How do you hold on to a patch made mostly of strands and loops, where greasy side chains sit among polar groups that are already comfortable in water? A binder has to cover the former without stranding the latter. That is the problem at this site on an FKBP-type peptidyl-prolyl cis-trans isomerase from Microbacterium. Nothing here comes from the lab: both the structures and the binding changes are computed.

Target sequence: MIGVTPTAAWGEEQEPVDGMPTVEIGEDGEPSITVPEGDAPTDVQLEVLKQGDGAIVEAGDNVLVQYTGVAWSDGSVFDSSWERGAPASFSTSGVVDGFRQALEGQAVGSQVVVVIPPEFGYGASEGHELQDETLVFVVDILATQHLAA

The starting design, a 73-residue minibinder: HLSPEAREIIEEMRVAARNGDSEEMQAVAERFAEKYSTREQIREIAEYIQNIPEEDFPLFAEMMQQIMRRYRQ

Predicted structure:
């Protein structure tokens, strides 16, 4: 019933994993992310929310995504392609390590949630406003383009 | 399997981008969004863009942006 934009993941719904942030899909397909109570994990945690059936994202690919990022500490949104009104394009080698881990190996059409401790996020980026933050992203993978070796 | 019509629209976008014609890029993106706005169509397009020239990938991203805007309004 909800008019979810075609620029959102189309994969098969998967069972939620306990202890991970939970995701509700809004009117336009924008996810609303709820961070669980308690301490953030110390390693990258990745869950596939919708399993796509398209091409597999490879290292170094250009990837077209929709995403929302919230801070573990307070659940606040710090970045969202949905709020900017446009999907975003990234090279998997041009993003923080935890975000790269969320993309590589995933099938186009998938939606994933990833929890990224500072070590795999902005922890080494002196002065970055998110330097000490555990990041949570929900990412809808819309397309990938393999670059020639 | 992308239709010849869709390929032609993508080529129009390339020409508009090459000319720096942002108004024409907008118009082309709007026509694309009118025709290719279902999930099945986007899924087919995702298979197609895997093999397009590297320089065209950002143009496709702009066309997808128009689809999203159309849904918000």
């Amino acid at each position: 019933m909800i008019g979810v934009t075609p620029t959102a993941a189309w994969g098969e719904e998967q069972e939620p994993v306990d202890g991970m942030p939970t995701v509700e899909i809004g009117e336009d397909g924008e996810p609303s992310i709820t961070v669980p109570e308690g301490d953030a994990p110390t390693d990258v945690q990745l869950e596939v929310l919708k399993q796509g059936d398209g091409a597999i994202v490879e290292a170094g690919d250009n990837v077209l995504v929709q995403y929302t990022g919230v801070a573990w500490s307070d659940g606040s949104v710090f970045d969202s392609s949905w709020e900017r009104g446009a999907p975003a394009s990234f090279s998997t080698s041009g993003v923080v390590d935890g975000f790269r881990q969320a993309l590589e190996g995933q099938a186009v059409g998938s939606q994933v949630v990833v929890v990224i401790p500072p070590e795999f996020g902005y922890g080494a980026s002196e002065g970055h406003e998110l330097q000490d933050e555990t990041l949570v992203f929900v990412v809808d993978i819309l397309a990938t383009q393999h670059l020639a070796a | 399997h992308l239709s010849p019509e869709a390929r032609e629209i993508i080529e129009e976008m390339r020409v508009a981008a090459r000319n720096g014609d942002s108004e024409e890029m907008q118009a082309v993106a709007e026509r694309f969004a009118e025709k290719y706005s279902t999930r099945e169509q986007i899924r087919e397009i995702a298979e197609y863009i895997q093999n397009i020239p590297e320089e065209d990938f950002p143009l496709f991203a702009e066309m997808m942006q128009q689809i999203m805007r159309r849904y918000r309004q």

The binder meets the target through helix 3, helix 4 and the loop between them. Each variant is built on the best design so far, which I'll call the template. Edits always refer to the binder.

The first variant combines P53S and F57Y. Binder P53, in that loop, only grazes target Q145, while F57 in helix 4 rests against target N62, V63, L64, S89 and Q145. Predicted binding comes out weaker than for the template. The variant has no reliable placement on the target, so there are no new contacts to read and neither edit can be singled out.

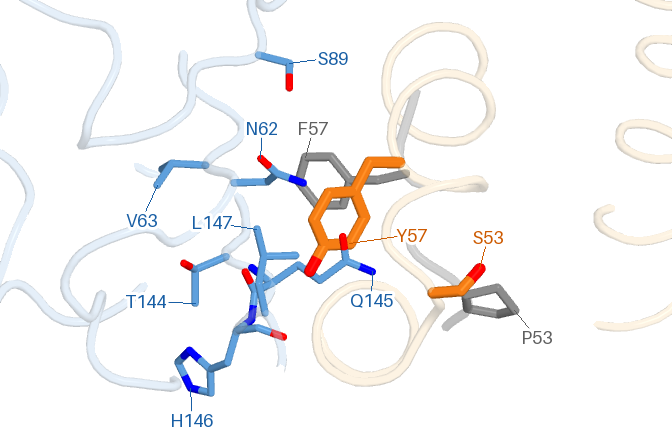
F57Y and P53S laid onto the earlier pose near target N62, S89 and Q145, with old side chains gray, new ones orange and target residues blue. In every panel, a dashed line is a polar contact in that particular model; the description keeps to bonds found in a majority of the models.

Next, F57Y comes with E8R. Binder E8 is in helix 1 and makes no lasting target contact, and F57 sits as before. I'd call this pair a predicted loser, again without a trustworthy pose. Suspicion falls on the shared tyrosine, whose hydroxyl needs both room and a hydrogen-bond partner, though it has not been tested alone.

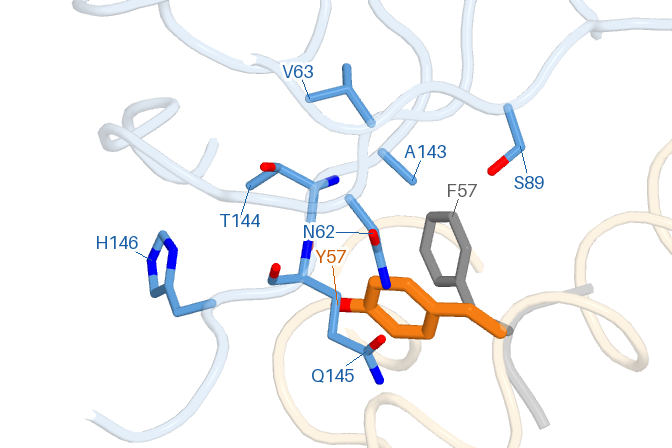
F57Y laid onto the earlier pose, beside target N62, V63, S89 and Q145.

H1Q and M68L change the binder's first residue, which has no steady contact, and a helix 4 methionine lying across target Q66, W82, G85 and A86. Computed affinity stays about level, and the template is unchanged. Q1 remains uninvolved, L68 touches only target G85, and binder I67 loses target T7. Branched leucine appears to reach less of the surface, at no evident cost in this setting.

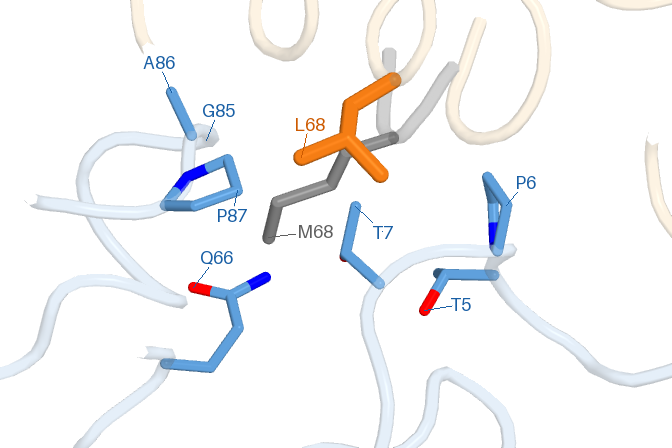
M68L with target T7, Q66, G85 and A86.

I42F enlarges a helix 3 residue that rests on target P6, and F57I replaces the ring at the N62/Q145 patch. Against the template, the pair is predicted to leave a poorer binder. No dependable pose emerges. Phenylalanine may crowd the proline, or isoleucine may be a poor substitute for a flat ring.

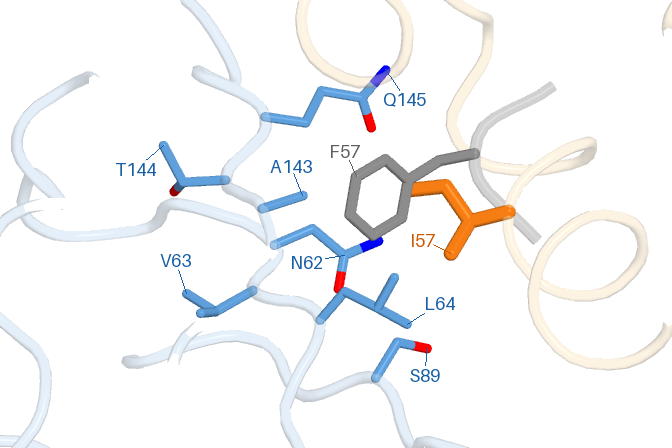
F57I with target N62, L64, S89 and Q145.

Now take R43K and A61E. Binder R43, in helix 3, leans on target W10 and forms a salt bridge with target D53, while A61 in helix 4 just brushes target L64. Modelled binding comes out stronger, and this becomes the template. K43 keeps both of arginine's interactions, and E61 packs against target L64 and hydrogen-bonds to target S89. Binder F57 loses target V63, and binder Y71 loses target V4. Better filling at position 61 is a plausible explanation, but the lysine could contribute too.

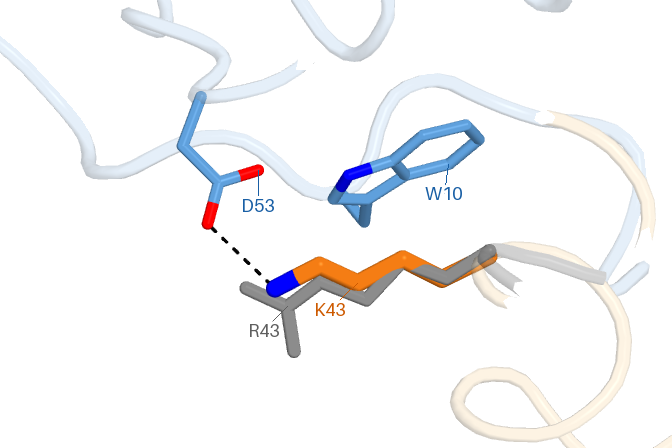
R43K with target W10 and D53.

F57Y is then tried alone, where the phenylalanine touches target N62, S89 and Q145. I'd call it a heavy loser in the prediction, and the variant finds no convincing pose. In this template, one added hydroxyl is enough to do the damage, perhaps because the ring cannot shift to accommodate it.

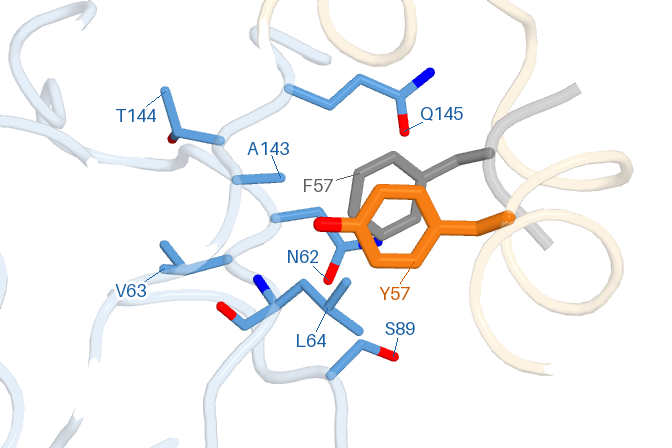
F57Y with target N62, L64, S89 and Q145.

I52V removes one carbon from a binder loop residue whose backbone hydrogen-bonds to target Q145. Predicted affinity rises, so V52 is carried forward. The backbone bond survives, binder F57 regains target V63, and binder M64 picks up target P87. Since the gains lie elsewhere, I infer that the smaller side chain lets the loop and helix 4 settle a little differently.

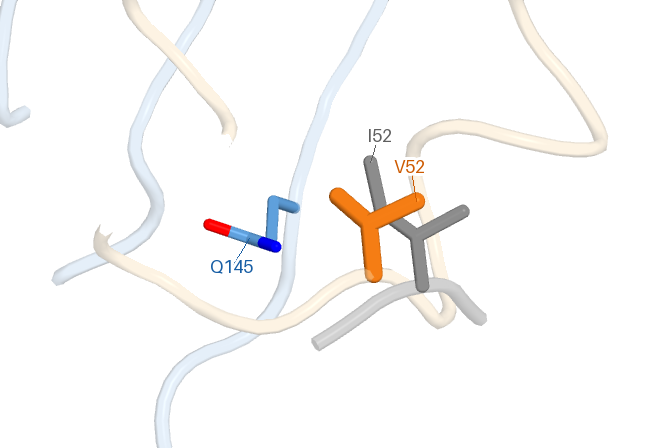
I52V with target Q145.

F57T and M68L alter two helix 4 contacts together. F57 covers target N62, V63, L64, S89 and Q145, and M68 covers target W82, G85 and A86. The result is predicted to be a far poorer binder than the template. T57 hydrogen-bonds to target N62 and Q145 but gives up the ring's packing, and L68 keeps only target G85. Binder Q50 gains a backbone bond to target H146, while binder I67 loses target T7. The new hydrogen bonds apparently cannot pay for so much lost packing.

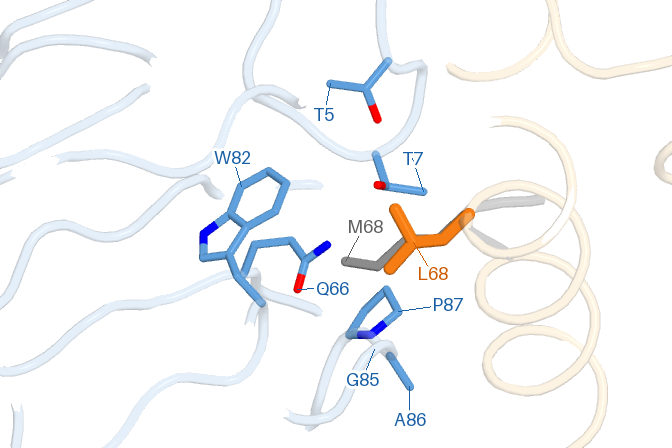
M68L with target T7, W82, G85 and A86.

R39F and K43M remove two positive charges from helix 3. R39 hydrogen-bonds to the backbone of target A8 and A9, both residues lie against target W10, and K43 pairs with target D53. Binding is predicted to come out weaker. The binder adopts a different pose, with F39 on target A143, T144 and Q145, and M43 on target N62, L64 and S89. My reading is that the polar interactions help set the orientation, and their greasy replacements find other surfaces to cover.

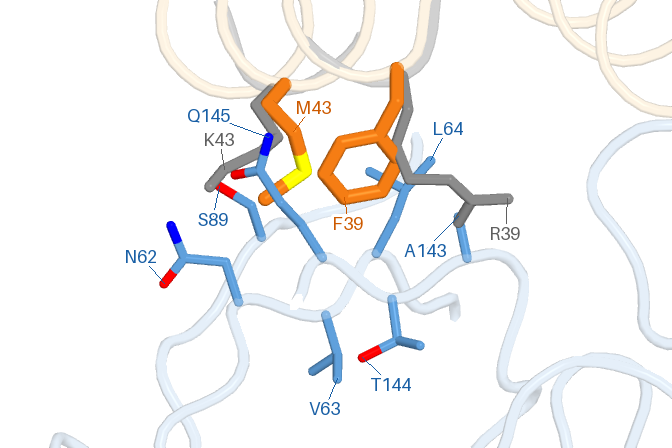
R39F and K43M, with the old binder laid onto the new pose, near target N62, L64, S89 and A143 to Q145.

K43E reverses the charge beside target W10 and D53, and F60P replaces a helix 4 residue that grazes target L64. I'd call the combination a major predicted loser. There is no credible pose, and either edit could be responsible: glutamate should repel the target's aspartate, and proline within a helix disrupts its backbone hydrogen bonding.

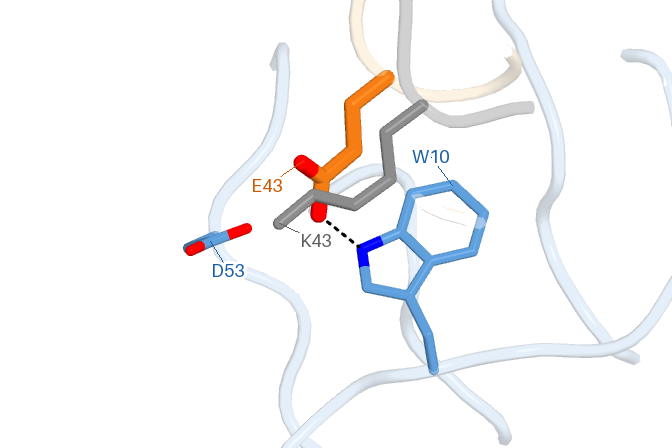
K43E with target W10 and D53.

F57Y returns alone, now with V52 in place and the phenylalanine touching target N62, V63, L64, S89 and Q145. Computed affinity falls sharply relative to the template, and the placement is again unreliable. The valine in the loop is evidently not enough to make tyrosine fit.

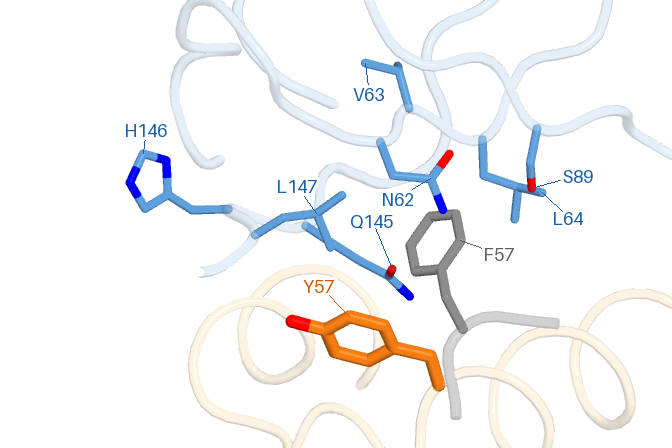
F57Y with target N62, V63, S89 and Q145.

The next pair is S22R and E61V. Binder S22, in helix 2, has no steady target contact, while E61 touches and hydrogen-bonds to target S89. Together they are predicted to make a better binder, and both enter the template. R22 stays out of the interface, and V61 packs on target L64 and S89. Binder Q65 and M68 now reach target P87, with Q65 also bonding to its backbone. Meanwhile binder F57 loses target L64 and S89, and binder I49 loses target A143. Valine probably covers the leucine at a lower cost in shed water than glutamate, although an indirect effect of R22 cannot be excluded.

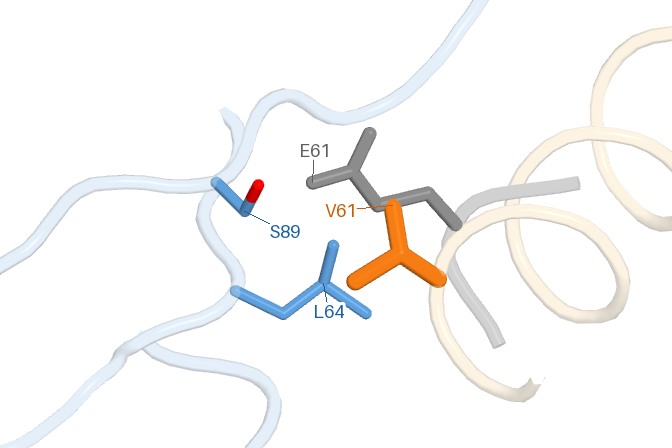
E61V with target L64 and S89.

F57Y is now paired with M68L. Here F57 touches target N62, V63 and Q145, and M68 spans target T7, W82, G85, A86 and P87. Modelled binding comes out much weaker than for the template. Y57 does find a seat, packing on target N62 and Q145 and bonding to the backbone of N62 and L64, but L68 no longer reaches T7 or W82. Binder I49 regains target A143, and binder Q50 loses target A55. Leucine's shorter reach may matter more now, though the tyrosine could share the blame.

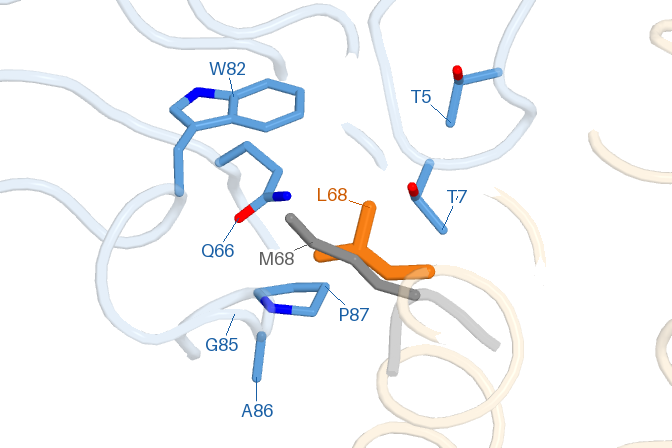
M68L with target T7, W82, A86 and P87.

M68L then comes with R69K, at a neighbouring helix 4 position that only skims target G85 and A86. The methionine starts with the same broad footprint. I'd call this a large predicted loser. L68 is left grazing target A8 and L142, K69 has no steady contact, and binder R39, Q50 and F57 lose target W10, A55 and V63 respectively. Such scattered losses suggest that the whole binder shifts. Methionine may help hold this template in place, although leucine was tolerated in the starting design and R69K is a confounder.

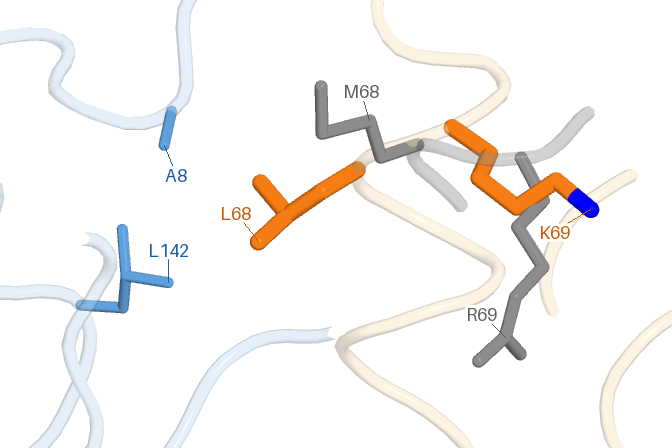
M68L and R69K, with the old binder laid onto the new pose, near target A8 and L142.

P53S and F57Y are tried together again. In this template the backbone of binder P53 hydrogen-bonds to target Q145, and F57 touches target N62, V63 and Q145. Predicted affinity rises, and both edits are kept. S53 preserves the backbone bond, while Y57 packs on target N62, S89 and Q145 and hydrogen-bonds to S89. Binder I49 recovers target A143, and binder Q50 forms a backbone-to-backbone bond with target H146.

This same pair set the starting design back, so its surroundings matter. Possibly V52, V61 and a more flexible loop together let the hydroxyl reach target S89, with no E61 competing for it.

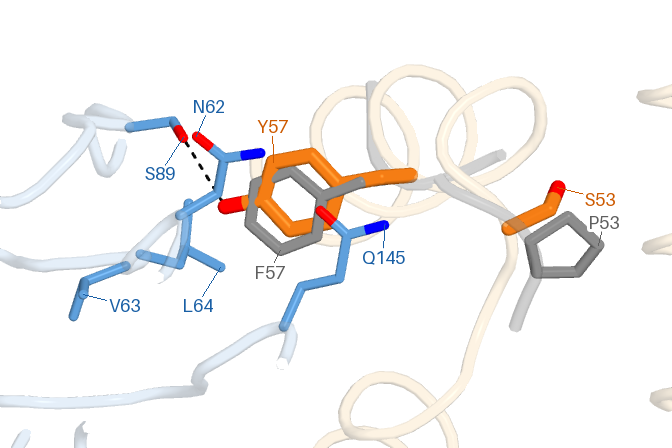
F57Y and P53S with target N62, S89 and Q145.

Y57F removes just that hydroxyl from the ring sitting on target N62, S89 and Q145. It is predicted to leave a poorer binder than the template. F57 packs against the same residues but cannot bond to S89. This isolates a benefit of tyrosine in this background, most likely from that hydrogen bond.

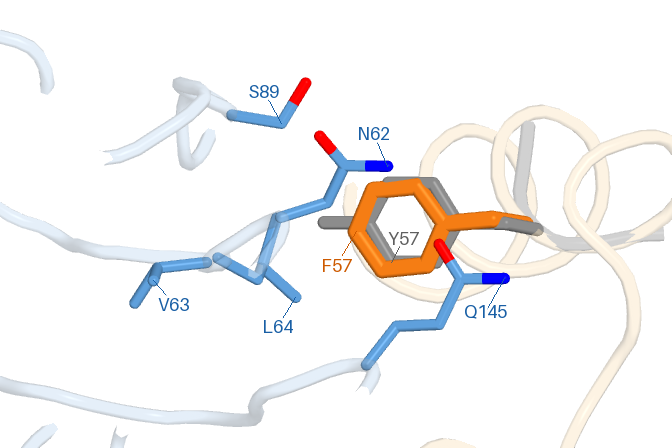
Y57F with target N62, S89 and Q145.

I42E and K43Y change adjacent helix 3 residues, one resting on target P6 and the other engaging target W10 and D53. Computed binding comes out far weaker, with no pose to rely on. The chemistry offers two likely reasons: a carboxylate is poor cover for proline, and tyrosine cannot form the salt bridge.

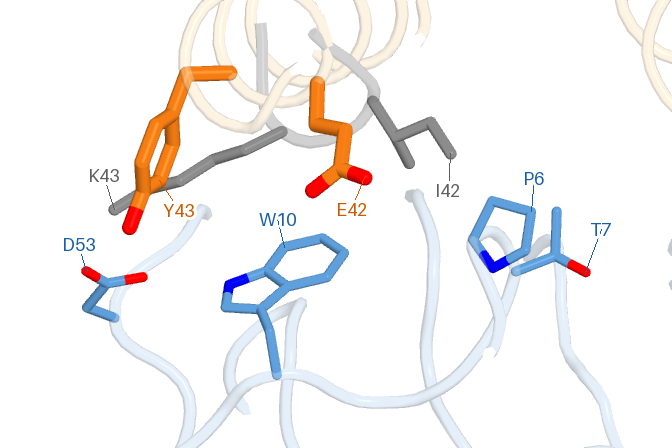
I42E and K43Y laid onto the earlier pose, near target P6, W10 and D53.

S37D and Q50E add two negative charges. Binder S37, in a loop, grazes target P6, while Q50 in helix 3 packs on target A55 and H146 and bonds backbone to backbone with H146. I'd call the pair a predicted loser. D37 makes no steady contact and E50 keeps all of glutamine's, so the contacts do little to explain the drop. Extra negative charge may be unwelcome on an already acidic target.

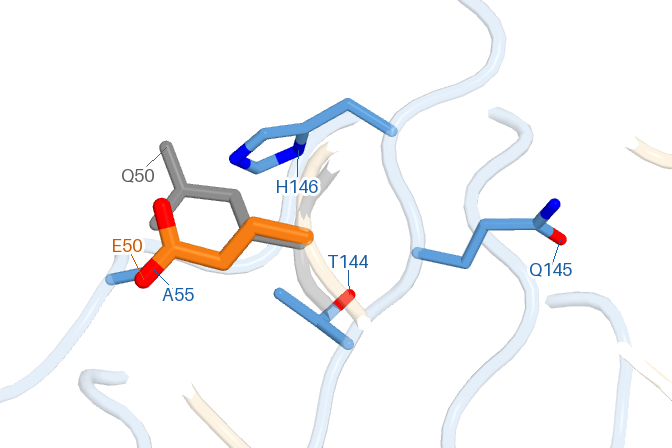
Q50E with target A55, Q145 and H146.

The best design overall is therefore the template carrying S22R, R43K, I52V, P53S, F57Y and A61V. It is predicted to bind far better than the start, with a confidently modelled interface.

Its sequence: HLSPEAREIIEEMRVAARNGDREEMQAVAERFAEKYSTREQIKEIAEYIQNVSEEDYPLFVEMMQQIMRRYRQ

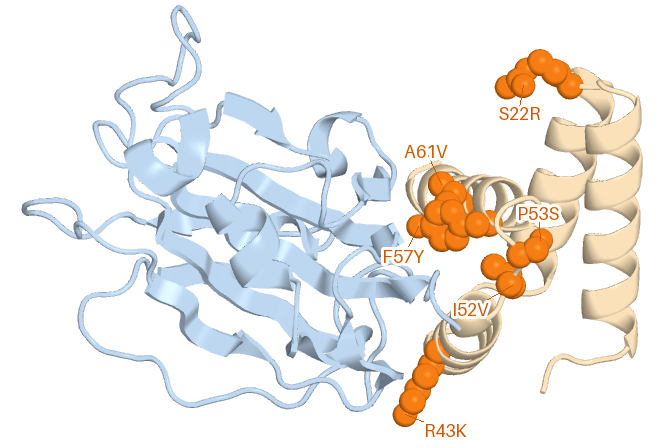
The final complex, with the target pale blue, the binder pale orange and side chains that differ from the start as orange spheres.

So what does this target want? On binder helix 3, the predictions favor a long, positively charged side chain at 43 that lies on target W10 and reaches target D53. They also favor keeping R39 beside W10, I42 on target P6 and neutral Q50 at target A55 and H146, though changes at all these positions came only in pairs. In the binder loop they favor valine at 52, with the backbone of 52 and 53 bonding to target Q145.

On binder helix 4, they favor an aromatic ring at 57 against target N62 and Q145. Tyrosine beats phenylalanine in the final setting, with V52, S53 and V61 nearby and its hydroxyl on target S89, but every other variant containing it fares worse. The best design also has compact, nonpolar V61 over target L64, Q65 bonding to the backbone of target P87, flexible M68 stretching between target T7 and W82, and Y71 covering target V4 to P6.

The predictions argue against losing the positive charge at binder position 43, adding acids at 37, 42 or 50, putting proline into helix 4, giving up the ring at 57, or shortening M68 once it has a broad footprint. They also favor retesting an edit after its neighbours have changed.